Engineer: The target is a deaminase domain-containing protein from Aquimarina: MQRVSTRSDIYEQSKIFPKERLKEFKKSFGKRNLASIKGNVGNKKYSGKIRRSGDEFEGNPIFDTYKVDKQGNIDVDGAWSREWDTEYVMLSEIAQSKGAVKGGVYPKVKGEIIISSELPYCVSCQGVIQDFSDMFPNLDVILIDGLR

The starting binder is: QRLYNFTLVFFSRRGGKRYLRDTREFSVFARDVEDVARKAKARAARLRAASPDGYTSVIIFISALNQ

Co-folded model of the target and the binder:
Amino acid sequence: MQRVSTRSDIYEQSKIFPKERLKEFKKSFGKRNLASIKGNVGNKKYSGKIRRSGDEFEGNPIFDTYKVDKQGNIDVDGAWSREWDTEYVMLSEIAQSKGAVKGGVYPKVKGEIIISSELPYCVSCQGVIQDFSDMFPNLDVILIDGLR
Amino acid sequence: QRLYNFTLVFFSRRGGKRYLRDTREFSVFARDVEDVARKAKARAARLRAASPDGYTSVIIFISALNQ
Repeated sequence: MQRVSTRSDIYEQSKIFPKERLKEFKKSFGKRNLASIKGNVGNKKYSGKIRRSGDEFEGNPIFDTYKVDKQGNIDVDGAWSREWDTEYVMLSEIAQSKGAVKGGVYPKVKGEIIISSELPYCVSCQGVIQDFSDMFPNLDVILIDGLR
Repeated sequence: QRLYNFTLVFFSRRGGKRYLRDTREFSVFARDVEDVARKAKARAARLRAASPDGYTSVIIFISALNQ
């Protein structure tokens, strides 16, 4: 499933945090994915701060990933690990903040989050998103991709 | 206003396993991303409430369409 993005969507998000976002926009826009989370998970609120790809998740893995190339092919030459994808790291950090472990289910965690990404969600990230939703069945997850 | 596509993916749970129940696609005009998210969430809530299977969760995918 392919989505179309415009620079205006990224620009509107940058107006919330203009100095940091202009710096990240100029530095990262052409190379690193930019993404954000807005909403709440239980009592924890997320403001929609822009985050770029390349940060590592710190802790024991909570979700599984795959090596995926640009075209979505799994485990082929040129594929790379998606454990540094912005979505993987953000979803893993949310799960960690709720004390979650791989395979756990936490129906008492409620809320709604909107996850926005410049690049389309690859097959690995779509799997992480589905596992995240299973882990938090009473958390509404809204995903917007293709914003680049 | 812009044209957006959104896809609603509905699941149920039984015995701790997730089951895909339905996938629905819509195109709507909306002012911005927050407006389309609100519209998609409202549509998802109505479909969940009307479901004979009692959908337990939904994932909402949204994309802006080319102008």

Analyst: All structures and changes in binding here are predicted, not measured.

Engineer: How would binding shift with I62W/S63E/L65F, in the binder's third strand and the loop beyond? The starting design has no reliable pose, so the old contacts are unknown.

Analyst: It would likely weaken. The variant has no reliable pose either, so contacts can't explain why. The start remains our reference, the best design so far.

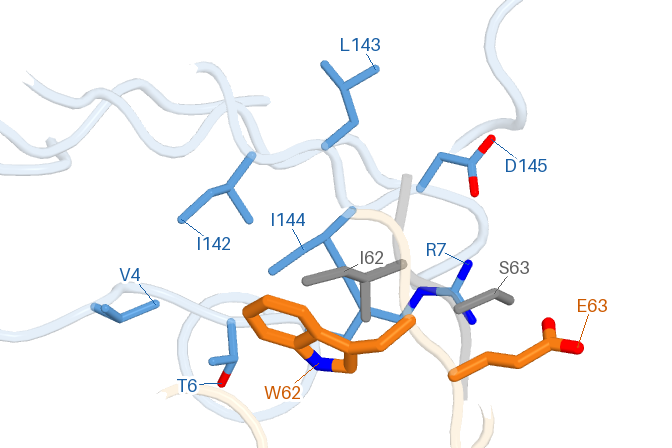
I62W/S63E near target I142, L143, I144 and D145, with old side chains gray, new ones orange and target residues blue. Each close-up shows one of several predicted models, with close polar atoms joined by dashes; the description keeps to bonds found in a majority of the models.

Engineer: What's the likely effect of R18Y, in the second strand, again without known contacts?

Analyst: Likely a loss in binding. The binder's placement stays too uncertain to suggest a cause, and R18 stays.

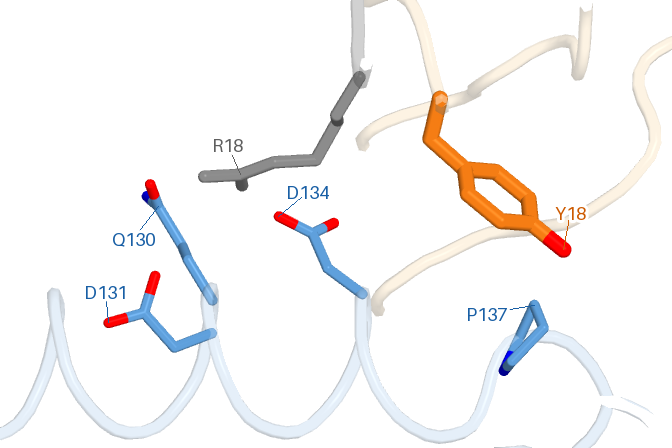
R18Y near target Q130, D131, D134 and P137.

Engineer: Does R13F, in the first strand, disrupt association with the target?

Analyst: No, predicted association is greatly promoted. The binder now takes a definite pose, with F13 against target V105, P107 and P137. That nonpolar patch probably suits a phenyl ring much better than a charged arginine. This becomes the reference.

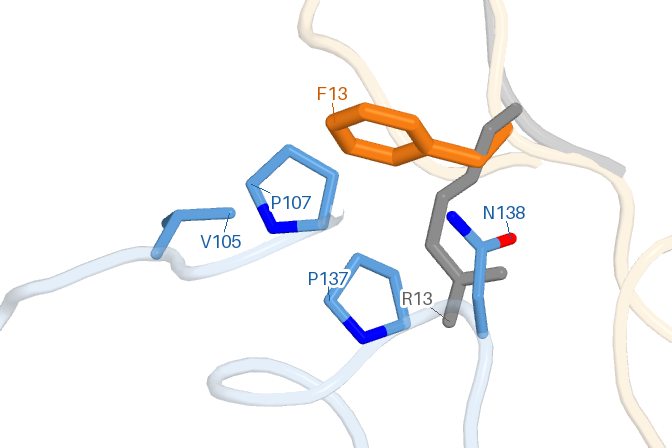
R13F near target V105, P107 and P137, with the old binder laid onto the new pose.

Engineer: Binder N66 sits in a loop, without lasting target contact. Does N66D leave affinity intact?

Analyst: Yes, computed affinity is about the same. The aspartate finds no partner either, and we keep N66.

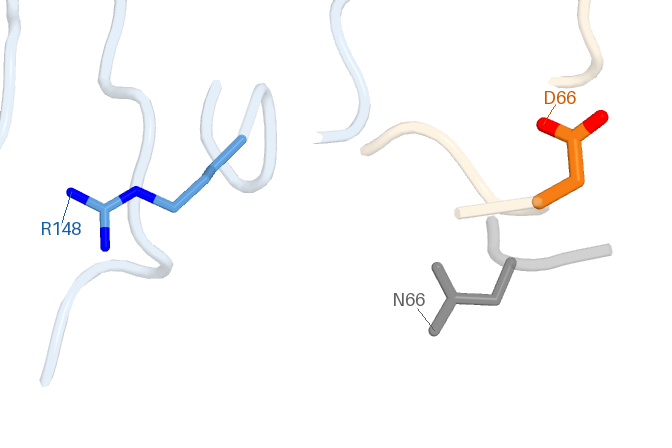
N66D near target R148.

Engineer: Does N66E, with its longer side chain, hold the target more tightly?

Analyst: Seemingly not; its modelled grip stays similar. Glutamate grazes target L147, while binder V33 leaves that residue and binder R18 loses its hydrogen bond to the backbone of target S133. The reference stands.

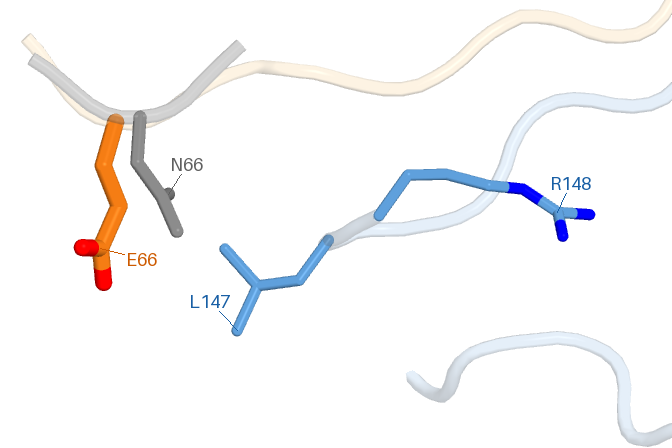
N66E near target L147 and R148.

Engineer: How would binding shift with R18M/V58I/I62S? Binder R18 hydrogen-bonds to target S133, forms a salt bridge with D134 and touches P137. In the third strand, V58 touches target D140 and pairs backbones with V141; I62 touches target I142 and I144 and pairs with L143 and D145.

Analyst: It would likely weaken sharply, so none is kept. Backbone pairing survives, but methionine loses arginine's polar bonds, I58 stops packing against target D140, and serine loses target I142. Both lost polar bonds and reduced nonpolar burial may contribute.

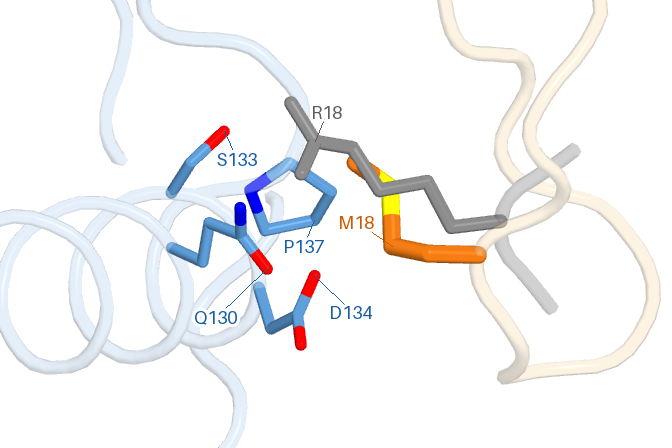
R18M near target Q130, S133, D134 and P137.

Engineer: What's the likely effect of D32N, at a binder loop position with no stable target contact?

Analyst: Likely no real change. Asparagine engages nothing either, and binder V33 loses target L147 at no evident cost. D32 stays.

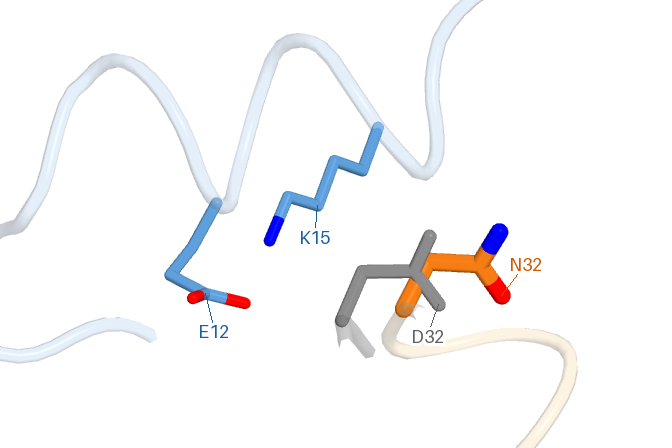
D32N near target E12 and K15.

Engineer: Binder F13 covers target V105, P107 and P137. Does F13H disrupt association?

Analyst: Yes, predicted association is severely disrupted. Histidine keeps only P137, suggesting that its smaller, more polar ring covers the patch poorly. We keep F13.

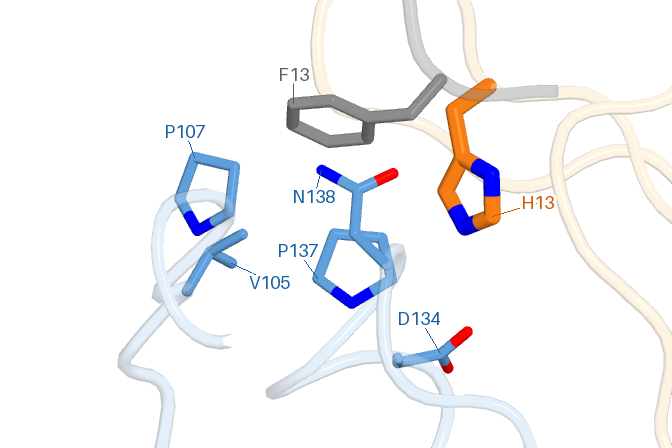
F13H near target V105, P107 and P137.

Engineer: Does A64P leave affinity intact? This alanine ends the binder's third strand and has no consistent target contact.

Analyst: Predicted affinity actually increases. Proline rests against target G146, and its ring may also steady the end of the strand by restricting backbone rotation. A64P joins the reference.

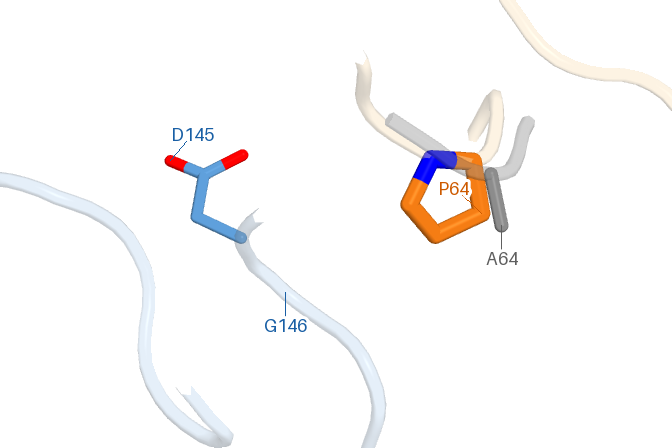
A64P near target D145 and G146.

Engineer: Does F13Y/I60V/I62W hold on more tightly? Binder F13 occupies the nonpolar patch, while I60 and I62 pair with the target strand, both touching its I142 and the latter also I144.

Analyst: Seemingly not; its modelled grip loosens greatly, and no dependable pose remains. Tyrosine's hydroxyl, valine's shorter reach or tryptophan's bulk could be responsible, but this step can't separate them. The reference stands.

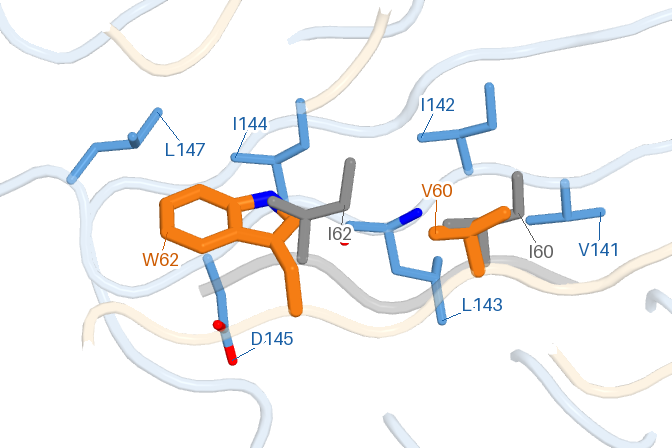
I60V/I62W near target V141, I142, L143, I144 and D145.

Engineer: How would binding shift with F29L? This second-strand binder residue doesn't regularly meet the target.

Analyst: It would probably not shift. Leucine also stays out of the interface, and the reference is unchanged.

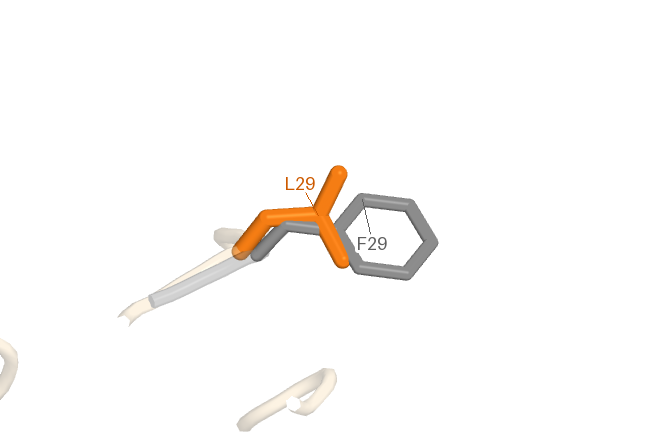
F29L, with no target residue close enough to draw.

Engineer: What's the likely effect of F13L/S57L/I59V? Besides F13 on its patch, this replaces two third-strand residues: S57, which hydrogen-bonds to the backbone of target P137 and touches N138, and I59, which touches target S133.

Analyst: Likely a large loss in binding, so all are dropped. L13 only skims target P137 and N138, L57 touches P137 without the hydrogen bond, and V59 makes only glancing contacts. Binder V58 also loses its bonds to target D140 and V141, suggesting that this end of the strand pairing comes loose.

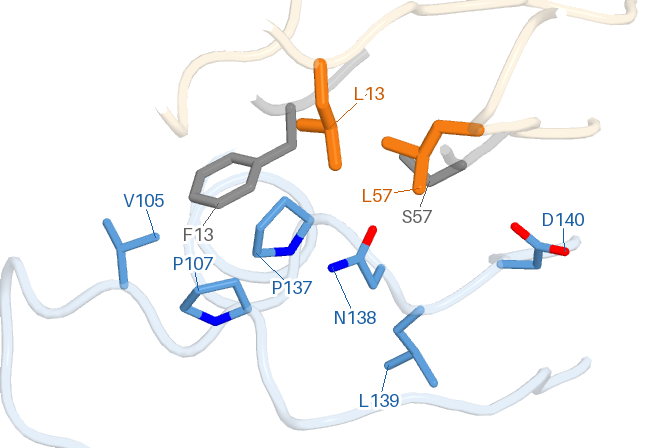
F13L/S57L near target V105, P107, P137, N138 and D140.

Engineer: Does E34R/R48Y/I59V disrupt association? In the binder's helix, E34 has no regular partner and R48 forms a salt bridge with target D140. Binder I59 touches target S133.

Analyst: Yes, association is expected to suffer badly. R34 brings positive charge near target K38, Y48 trades the salt bridge for a hydrogen bond, and V59 only brushes target S133, V141 and L143. Poorer charge matching and looser packing are both plausible causes. The reference stands.

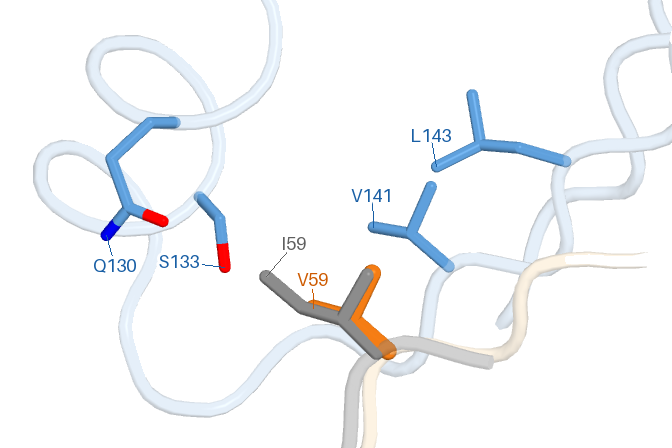
I59V near target Q130, S133, V141 and L143.

Engineer: Does V9S/F29L/F61H leave affinity intact? Binder V9, in the first strand, and F29 lack lasting target contacts; F61, in the third, lies against target L143.

Analyst: Computed affinity actually increases, and all three enter the reference. H61 keeps target L143 and adds packing and a hydrogen bond with D145. Binder R18 trades a hydrogen bond to target S133 for bonds to Q130, binder I59 moves from target S133 to L143, and binder S57 loses target N138. Histidine plausibly suits this mixed nonpolar and acidic spot. F29L alone changes little, but nothing separates F61H from V9S.

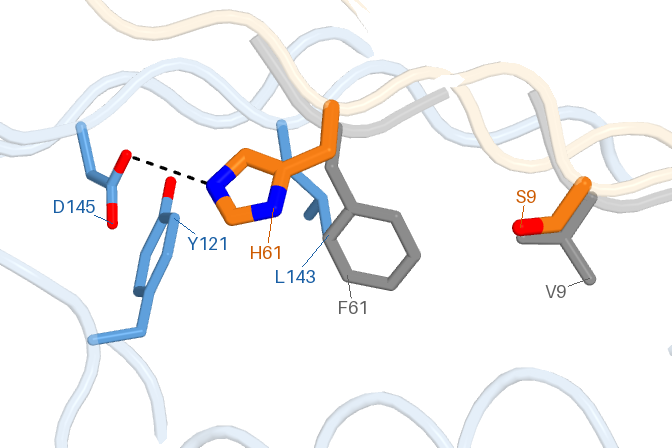
V9S/F61H with target Y121, L143 and D145.

Engineer: Binder R2, in the first strand, has no persistent target contact. Does R2I hold on more tightly?

Analyst: Seemingly not; its predicted grip stays similar. Isoleucine gains no contact, and R2 stays.

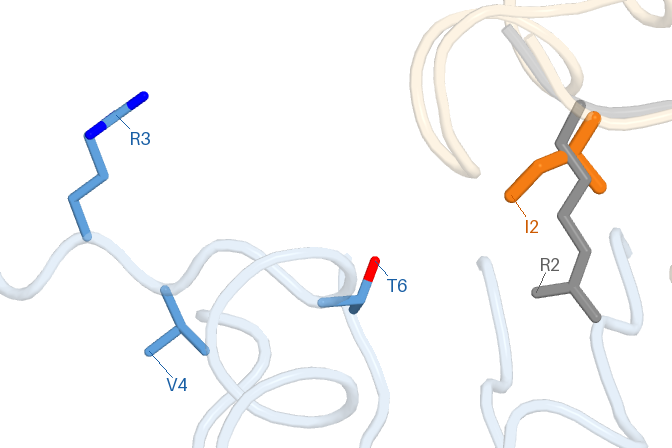
R2I near target R3, V4 and T6.

Engineer: How would binding shift with Q67W, at the binder's C-terminus, where glutamine has no settled target partner?

Analyst: It would probably not shift. Tryptophan finds no partner either. Binder V33 and E34 pick up target T6 and R3 respectively, while binder K41 stops packing against target E112. The replacement isn't kept.

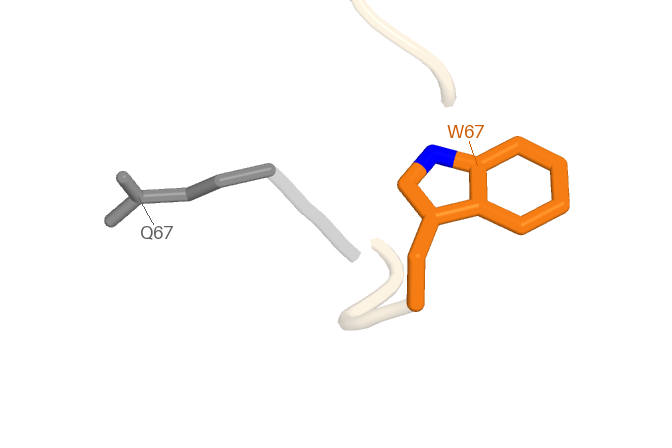
Q67W, with the old binder laid onto the new pose and no target residue close enough to draw.

Engineer: What's the likely effect of R18Y on this reference? Binder R18 now hydrogen-bonds to target Q130, forms a salt bridge with D134, and lies against S133, D134 and P137.

Analyst: Likely a loss in binding. Tyrosine keeps the packing and hydrogen-bonds to target S133, and binder T56 gains a bond to the backbone of target P137. These apparently don't make up for the lost salt bridge and Q130 bonds. R18 stays.

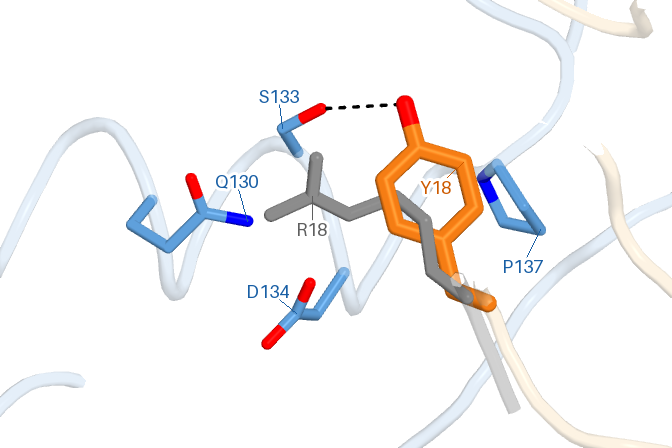
R18Y near target Q130, S133, D134 and P137.

Engineer: Which design comes out best?

Analyst: The one carrying V9S/R13F/F29L/F61H/A64P, predicted to bind far better than the start: QRLYNFTLSFFSFRGGKRYLRDTREFSVLARDVEDVARKAKARAARLRAASPDGYTSVIIHISPLNQ

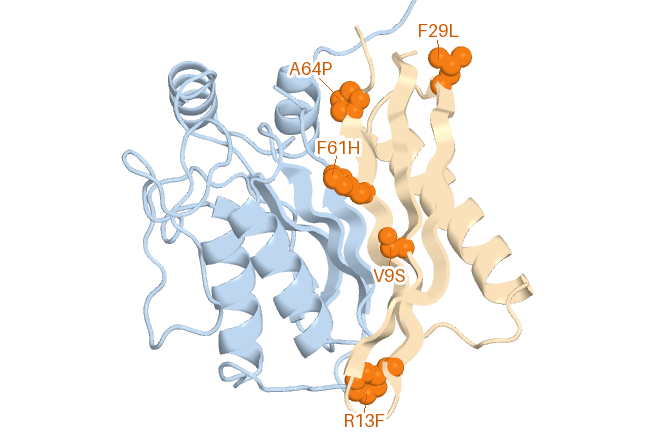
The final complex, with the target pale blue, the binder pale orange and side chains that differ from the start as orange spheres.

Engineer: What does this target want from a binder?

Analyst: The predictions favor a strand that pairs binder positions 58, 60 and 62 with the backbone of target V141, L143 and D145, with isoleucines covering target I142 and I144. Single replacements support three binder choices: phenylalanine at 13 for the target's V105, P107 and P137 patch, arginine at 18 for target Q130 and D134, and proline at 64 against target G146 and L147.

Grouped replacements suggest, less firmly, histidine at 61 for target D145, serine at 57 for the backbone of target P137, isoleucine at 59 for packing, and arginine at 48 for target D140. Binder K41 makes another modelled salt bridge, with target E112, though no step tests it.

The predictions disfavor arginine or histidine at binder position 13 and tyrosine at 18. More tentatively, they argue against serine or tryptophan at 62 and positive charge near target K38. Replacements at binder positions 2, 32, 66 and 67 make little predicted difference.